# An antibody Fv against a YtkA-like domain

The starting design was an antibody Fv set against an exposed strand edge of a YtkA-like domain-containing protein from Actinomycetota. All structures and binding effects described here were computed, and none was measured at the bench.

Target: MDATLLLSDFAEAVNGKLYVMGGGWNVLFAGGQPVNTSLAILVVVPWDQTNQKHALTIELLTDDGEPVDVGGQQVAVSGDFEVGRPPGVKPGTSMNTPFVWNFNGLVLEPGGYEWKLAIDGEPVTSRAFQVLAAPGAANA

Starting design: VH: EVQLVESGGGLVQPGGSLRLSCAASGFTISDYRMHWVRQAPGKGLEWVAYISSSGGSTDYADSVKGRFTISADTSKNTAYLQMNSLRAEDTAVYYCSRKPPFQLVGEYEDYWGQGTLVTVSS VL: DIQMTQSPSSLSASVGDRVTITCRASQALGILLAWYQQKPGKAPKLLIYAVRNLESGVPSRFSGSGSGTDFTLTISSLQPEDFATYYCQSDLGYLTFGQGTKVEIK

Backbone model:
């Protein structure tokens, strides 16, 4: 099962379609300050995996692979999904499903980070990014 | 005040039928996945069945496939478990539980009913 | 089909003891692992979700750890109210429970 993960300033999934604003960055100049980030995700579900439950998880990790907590809460999503077979779709056709999560007010220290997406317990994709000191911050 | 109240348990003979109800309050049942989980006396927890939000999809444990049917009536905000061809090994406390499709880790919620006892005895 | 195996099946311990319960899954779970506590005649109570996160109102003496297929519930200093049966549970595939670990007073 394949997925695409894109970092963005804002995203929305409406009627099976992704709407993405400010997508494609991998560097934030906002270390120690609150930021808003969005994950825009497209999962491609093979026909033989439609009409069944799949587990999905997304974790924010440091570049050392450690879970990230913000305000005493782990930054992660867990849940399940399933994709149907609409009438008239040719058998064997992969079915796409979008997901969006908006994380508002994240405070991250300068450093390397990675969003990791897994489906049914198996890593599928990830997206690394860096957080740098906010503009005008002195070298501590 | 989220509540789940199971009812309809009782004593039944092997081969008999029984319908369990899970009455929901404080939320709309069609917004959640609903599950039945059972526990035989002195044994562990066993998942039995689920119904997806909006009622489109159901699934069952192998031990009950073909004999049990999960359903939901949104007008009564109630989930049901129809149990047919009951066997002695179906004797258990039956719990209903709700789960949202997705949840942020920091906003996790877990709700179970009090359970209803089903005894299958000749 | 996912199998969840707990160890030990039962244990006897005294108040103040450190208790460790393990759970092994037949395949990797990611963060799809929770721990439940159950007392006789009661519904199961969630303790820990997503491997290591305490449910609201759960005392800090409870902790969860692990990754891949191997997970651990630890009670750092056992209290009288902690004598119960503990279950690991995963949402991978279907809701799958371990067989339970009974913690008894010694």
């Amino acid at each position: 099962m394949d997925a695409t993960l894109l970092l963005s300033d804002f995203a929305e999934a409406v009627n099976g379609k992704l709407y993405v604003m400010g997508g494609g960055w991998n560097v934030l100049f906002a270390g120690g300050q609150p930021v808003n980030t969005s994950l825009a995700i497209l999962v491609v579900v093979p026909w033989d995996q439609t009409n069944q439950k799949h587990a999905l998880t997304i974790e924010l990790l440091t570049d050392d692979g450690e879970p990230v907590d913000v305000g005493g809460q782990q930054v992660a999503v867990s849940g399940d999904f399933e994709v149907g077979r609409p009438p008239g779709v040719k058998p064997g056709t992969s079915m796409n499903t979008p997901f969006v999560w908006n994380f508002n007010g994240l405070v991250l220290e300068p450093g390397g980070y990675e969003w990791k997406l897994a489906i049914d317990g198996e890593p599928v994709t990830s997206r690394a990014f860096q957080v740098l000191a906010a503009p005008g911050a002195a070298n501590a | 005040e989220v509540q789940l109240v199971e009812s309809g348990g009782g004593l039944v003979q092997p081969g008999g039928s029984l319908r369990l109800s899970c009455a929901a309050s404080g939320f709309t049942i069609s917004d959640y996945r609903m599950h039945w989980v059972r526990q035989a006396p002195g044994k562990g927890l066993e998942w039995v069945a689920y119904i997806s939000s909006s009622g489109g999809s159901t699934d069952y444990a192998d031990s009950v496939k073909g004999r049990f049917t999960i359903s939901a009536d949104t007008s009564k905000n109630t989930a049901y478990l129809q149990m047919n061809s009951l066997r002695a090994e179906d004797t258990a406390v039956y719990y209903c539980s709700r789960k949202p499709p997705f949840q942020l880790v920091g906003e996790y919620e877990d709700y179970w009913g009090q359970g209803t006892l089903v005894t299958v005895s000749s | 089909d996912i199998q969840m195996t707990q160890s030990p099946s039962s244990l006897s311990a005294s108040v103040g003891d450190r208790v460790t319960i393990t759970c092994r899954a037949s395949q990797a779970l990611g963060i799809l692992l929770a721990w439940y506590q159950q007392k006789p005649g009661k519904a199961p109570k969630l303790l820990i979700y997503a491997v290591r996160n305490l449910e609201s109102g759960v005392p800090s003496r409870f902790s969860g750890s692990g990754s891949g297929t191997d997970f651990t519930l630890t009670i750092s200093s056992l209290q009288p109210e902690d004598f119960a049966t503990y279950y690991c549970q995963s949402d991978l595939g279907y809701l799958t429970f371990g067989q339970g670990t009974k913690v008894e007073i010694k």

Binder residues carry HC (heavy chain) or LC (light chain) and are numbered sequentially along each chain. Unprefixed residues belong to the target.

In CDR-H3, HC P101, HC Q103 and HC V105 made backbone-to-backbone hydrogen bonds with D80, S78 and A76. Between them, HC F102 and HC L104 reached a hydrophobic patch that included L56, F99, W101 and F103. CDR-L1 covered T57 and E59, and CDR-L3 lay near K53 and D120. Each design was built on the best one so far, called the template.

## The hydrophobic patch and the charges around K53

HC L104->W enlarged a leucine that rested on F103. The mutation was expected to leave binding about as it was, and the template stood. Tryptophan reached V75 as well as F103, suggesting room for extra bulk but little reward for it.

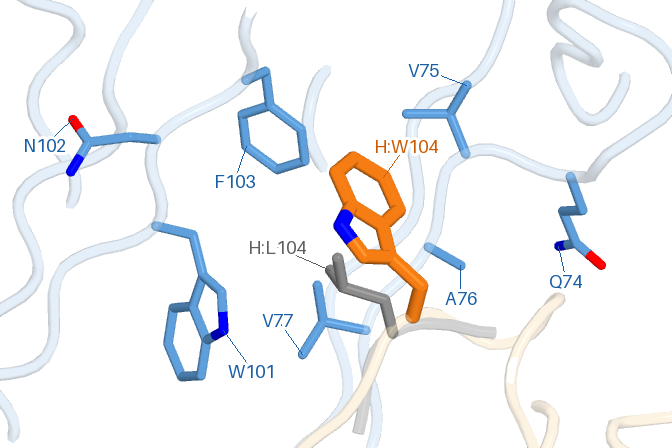
HC L104->W near V75, W101 and F103, with the old side chain gray, the new one orange and target residues blue. In every panel, a dashed line is a polar contact in that particular model; a bond that most other predictions lack is treated as absent in the text.

HC R33->E and LC D91->K reversed two charges: the arginine had formed a salt bridge with D80, and the aspartate had grazed K53. Relative to the template, predicted binding improved, and both mutations were kept. HC E33 paired with K53, though it sat near the like-charged D80, while HC K99 took over the bridge to D80. LC K91 held no lasting contact. The rearranged charge pairs may explain the gain, but neither mutation was tested alone.

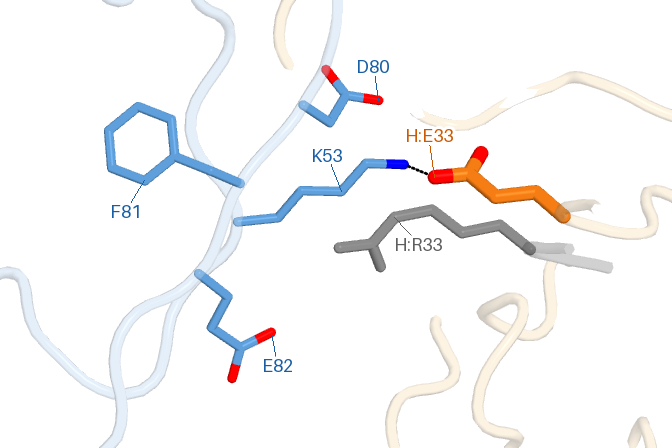
HC R33->E beside K53, D80 and E82.

LC G93->R replaced a glycine that had no consistent target contact in the new template. The design was annotated as probably a better binder and became the template. The arginine lay against K53, hydrogen-bonded to it through its own backbone and formed a salt bridge with D120. A long cationic side chain apparently suited the reach to that carboxylate.

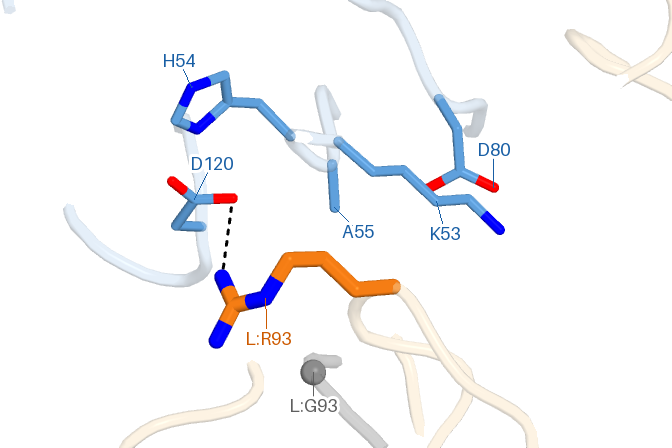
LC G93->R with K53, A55 and D120.

LC Q27->K and LC L29->R added positive charge where the old residues had only brushed D120 and G121, respectively. In the prediction, the pair impaired binding severely, and it was dropped. LC R29 hydrogen-bonded to the D120 backbone, while LC K27 found no regular partner. These contacts did not explain the loss.

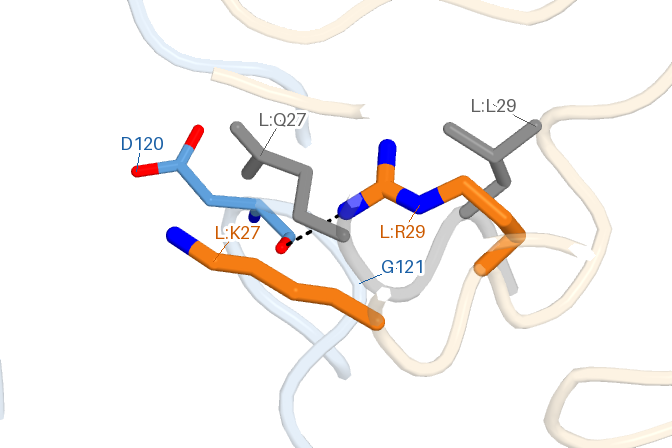
LC L29->R and LC Q27->K near D120 and G121.

HC G55->L gave a side chain to a CDR-H2 glycine that had not engaged the target. For this binder, modelled association was on par with the template, which was retained. The leucine met K53, D80 and F81, but covering this largely charged surface with a nonpolar group seemed to offer little.

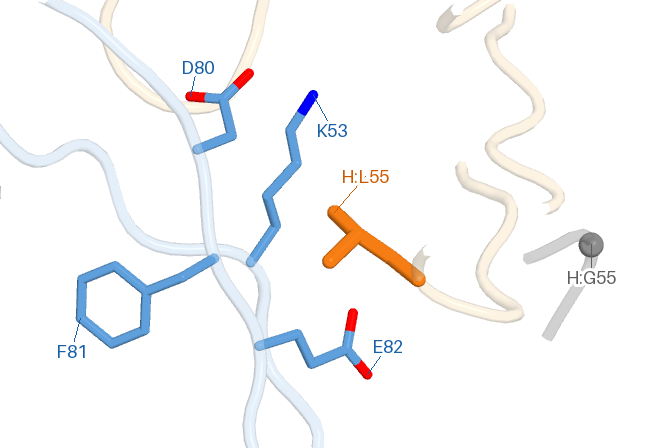
HC G55->L near K53, D80 and F81, with the old binder laid onto the new pose.

## The T57 and E59 surface and the neighboring strand

LC I31->E put an acid in place of an isoleucine that sat on T57 and E59. Against the template, predicted binding was far weaker, and the mutation was discarded. The complex could not be placed reliably, so no new contacts could be read. Repulsion from E59 and lost nonpolar packing were plausible causes.

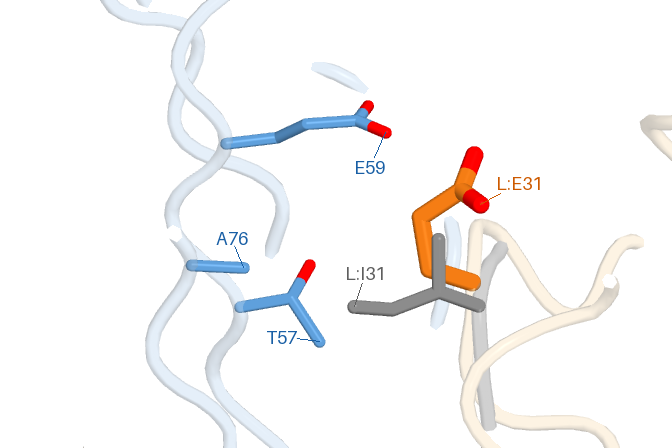
LC I31->E with T57, E59 and A76.

HC F102->I removed the ring that contacted L56, G79, D80, F81, F99 and W101. Binding was expected to stay much the same, so the template remained. Isoleucine kept L56, G79, F99 and W101 and added V77, while HC P101 lost its backbone bond to D80. The patch did not appear to require an aromatic ring.

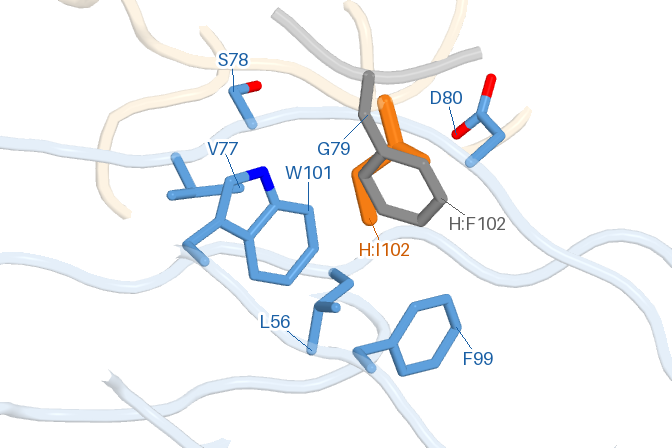
HC F102->I among L56, V77, F99 and W101.

HC P101->Y and LC L29->N replaced the proline bonded to the D80 backbone and the leucine that skimmed G121. Computed binding deteriorated sharply relative to the template, and neither was kept. The contacts were essentially unchanged and gave no explanation. Either original residue may have helped hold its loop in shape.

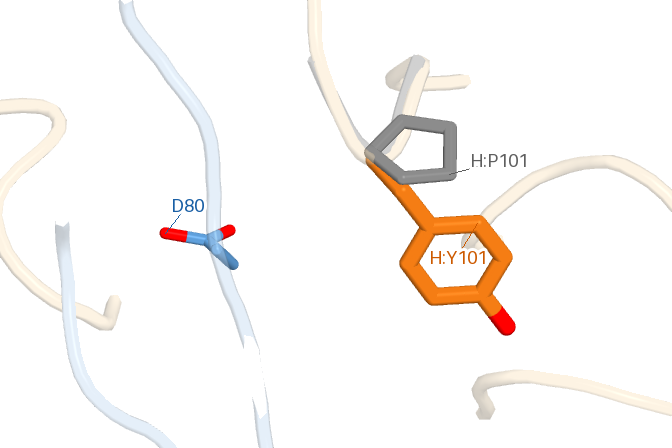
HC P101->Y next to D80.

LC I31->M swapped the branched side chain on T57 and E59 for a longer, flexible one. The prediction marked it as probably a worse binder, and it was set aside. Methionine kept both contacts and added A76. Since even an uncharged replacement cost something, isoleucine's compact shape probably mattered.

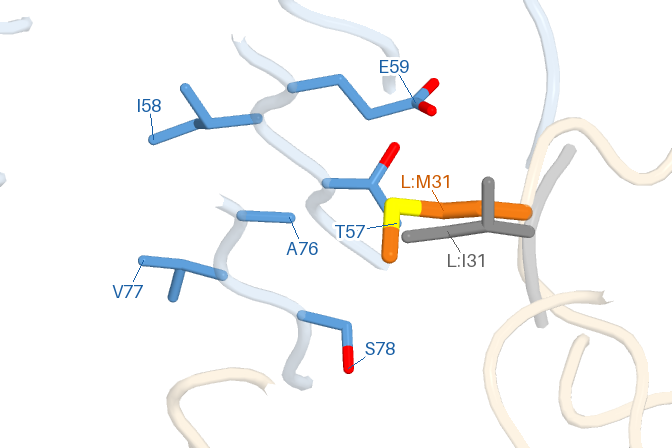
LC I31->M over T57, E59 and A76.

HC E33->H, HC P101->R and LC I31->Y changed, respectively, the salt-bridge partner of K53, the backbone partner of D80 and the residue covering T57 and E59. Together they were predicted to impair binding greatly and were rejected. Histidine lost the bridge, arginine kept the backbone bond, and tyrosine extended to A76 and the V77 and S78 backbones. HC F102 also lost touch with L56 and D80. The tyrosine may have nudged the Fv out of position, though the blame could not be divided.

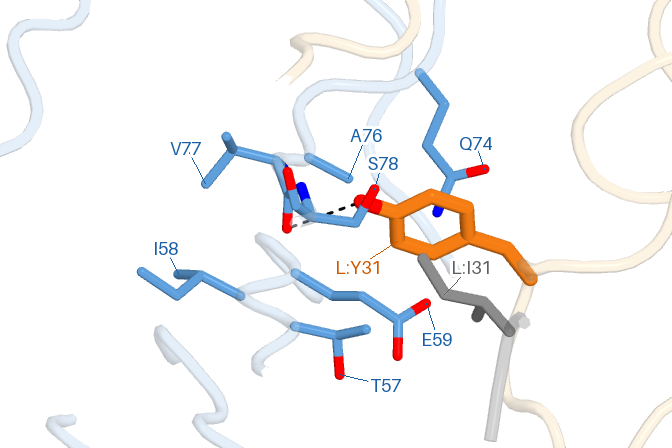
LC I31->Y with T57, E59, V77 and S78.

LC G30->P stiffened a position that had made only glancing contact with G121. Modelled association was about level with the template, which stayed in place. Proline settled against T57 and G121, so the loop seemed to tolerate losing glycine without profiting from this packing.

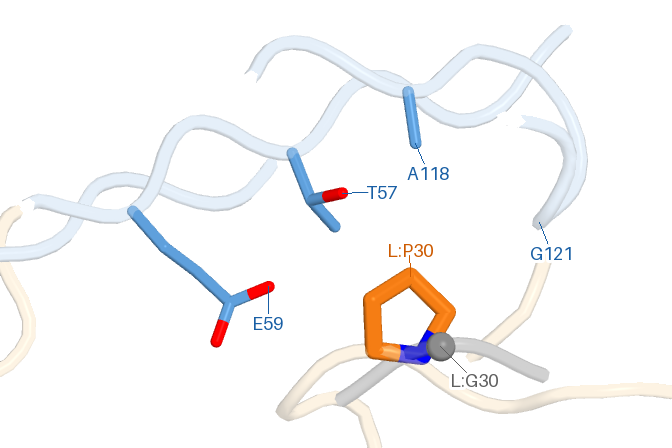
LC G30->P near T57, A118 and G121.

## The strand edge and its flanks

HC S57->G, HC L104->H and HC V105->T came together. The serine had hydrogen-bonded to E82, the leucine had touched F103, and the valine had leaned on Q74 and A76. Versus the template, computed binding was weaker, and the set was dropped. Glycine lost the E82 bond, histidine contacted V77, W101 and F103, and threonine added hydrogen bonds to the Q74 and A76 backbones. The lost bond or the cost of burying polar groups could have been responsible.

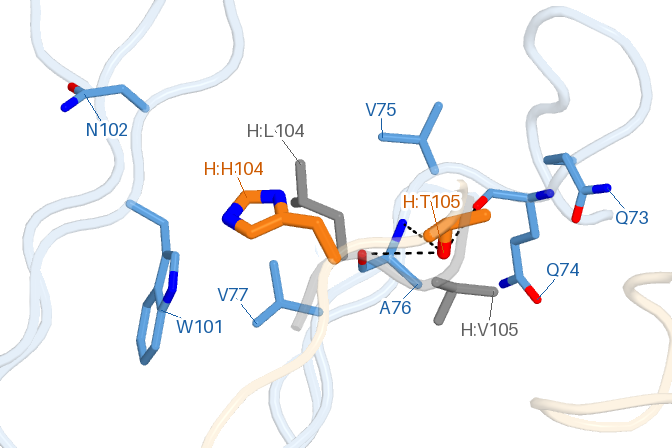
HC V105->T and HC L104->H along Q74, A76, V77 and W101.

HC E107->K and LC R52->M altered a glutamate without a stable target partner and an arginine resting on P67. The pair was expected to weaken binding substantially and was not carried forward. The lysine likewise found no partner, and methionine still met P67, leaving the loss unexplained by direct contacts.

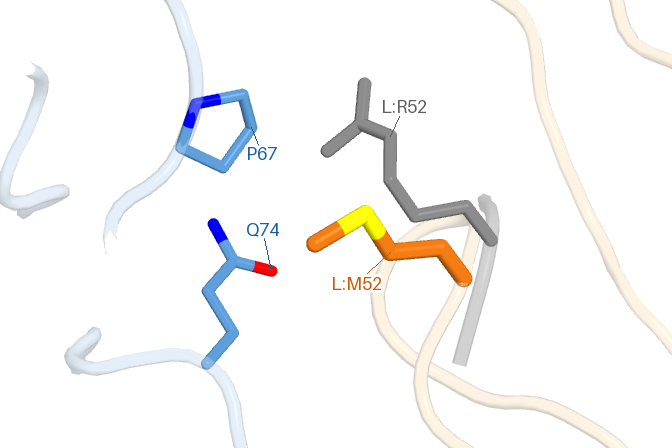
LC R52->M beside P67 and Q74.

HC Y50->E and HC Q103->L replaced a tyrosine lying against K53 and the glutamine paired with the S78 backbone. Predicted binding deteriorated, and the template was kept. Leucine preserved the backbone bond and glutamate formed a salt bridge with K53, but LC R93 lost its hydrogen bond to that lysine. With HC E33 already there, K53 may have had little use for a second acid.

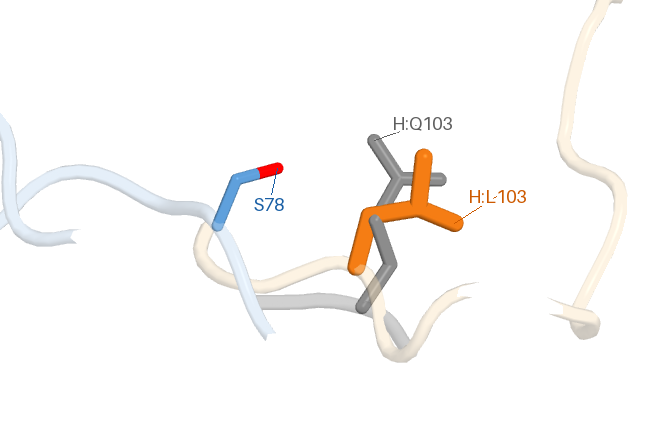
HC Q103->L next to S78.

HC V105->H put a polar ring where valine had touched Q74 and A76. It was annotated from the prediction as a poorer binder and left behind. Histidine kept the A76 backbone bond, reached V77 and hydrogen-bonded to Q74 and S78. Those bonds perhaps failed to repay the cost of stripping water from a larger, polar side chain.

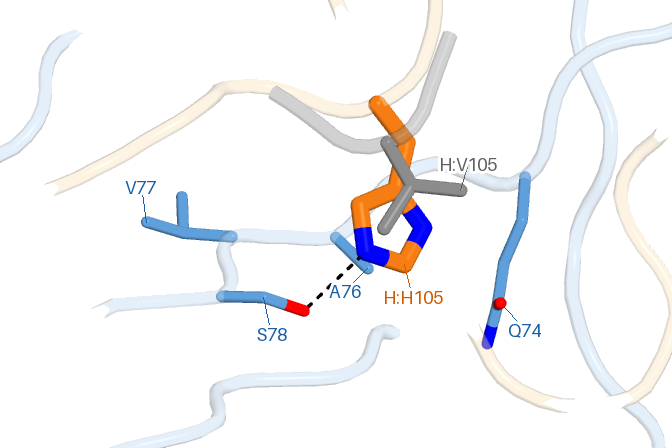
HC V105->H with Q74, A76, V77 and S78.

HC F102->L and LC K91->E changed the ring in the hydrophobic patch and a lysine at the fringe of D80. The pair probably improved binding, according to the model, and this design became the template. Leucine fitted against L56, V77, S78, G79, F99 and W101, while HC L104 gained W101 and HC P101 lost its bond to D80. LC E91 remained marginal to the interface. Leucine may have fitted the patch better, but isoleucine had made similar contacts without a gain, and the charge change could have contributed.

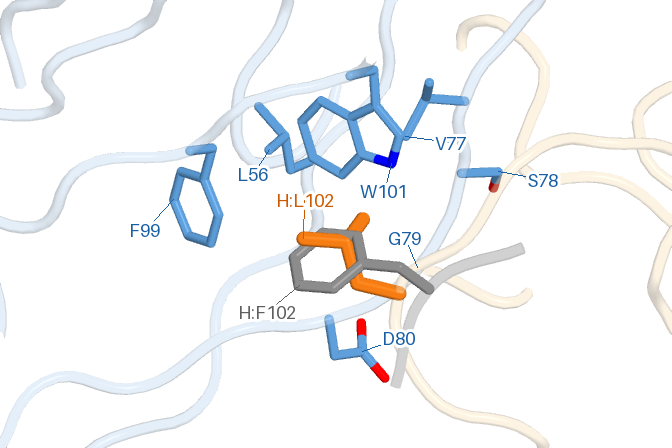
HC F102->L among L56, V77, F99 and W101.

HC Q103->M, LC G30->R and LC E91->K replaced the backbone partner of S78, a glycine now without steady contact, and the glutamate just grazing D80. For this binder, predicted association was favored over the template, and all three were kept. LC R30 stretched across T57, A118 and G121 and formed a salt bridge with E59, despite nearby K116. Methionine kept the S78 bond, and LC K91 stayed peripheral. The arginine offered the most visible explanation, although its effect was not isolated.

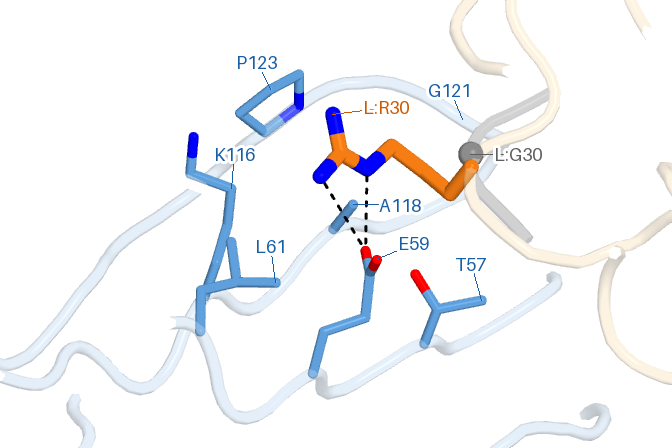
LC G30->R with T57, E59, K116, A118 and G121.

## The whole interface

That design was the best overall, with a confidently modelled interface and far better predicted binding than the start. It carried HC R33->E, HC F102->L, HC Q103->M, LC G30->R, LC D91->K and LC G93->R.

Final design: VH: EVQLVESGGGLVQPGGSLRLSCAASGFTISDYEMHWVRQAPGKGLEWVAYISSSGGSTDYADSVKGRFTISADTSKNTAYLQMNSLRAEDTAVYYCSRKPPLMLVGEYEDYWGQGTLVTVSS VL: DIQMTQSPSSLSASVGDRVTITCRASQALRILLAWYQQKPGKAPKLLIYAVRNLESGVPSRFSGSGSGTDFTLTISSLQPEDFATYYCQSKLRYLTFGQGTKVEIK

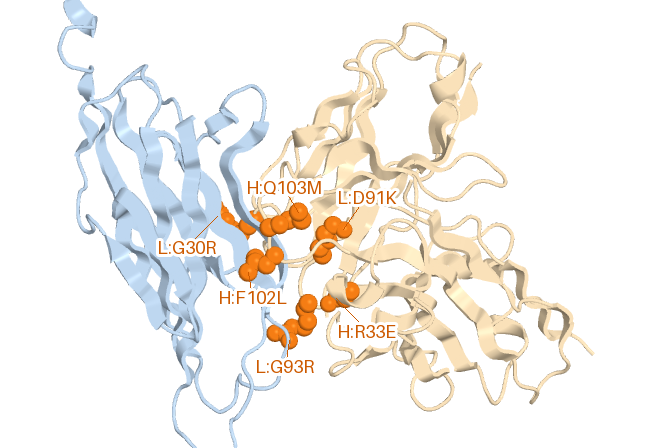
The final complex, with the target pale blue, the binder pale orange and side chains that differ from the start as orange spheres.

The predictions favored a CDR-H3 that paired its backbone with A76 and S78 and laid nonpolar side chains on the adjoining patch. Leucine served at HC 102, leucine or tryptophan at HC 104, and compact valine at HC 105. On the light chain, T57 and E59 were best covered by isoleucine at LC 31.

Around this core, the favored designs matched target charges: HC E33 with K53, HC K99 with D80, and LC R30 with E59. Arginine at LC 93 helped on its own, although its bridge to D120 was not evident in the final model. LC 91 showed no clear charge preference.

The predictions argued against acidic or longer side chains at LC 31 and polar ones at HC 105. Less certainly, because these changes came in combinations, they also disfavored replacing LC L29, LC R52, HC Y50, HC P101 or HC E107. Added contacts alone were a poor guide, since several designs gained hydrogen bonds and still lost predicted binding.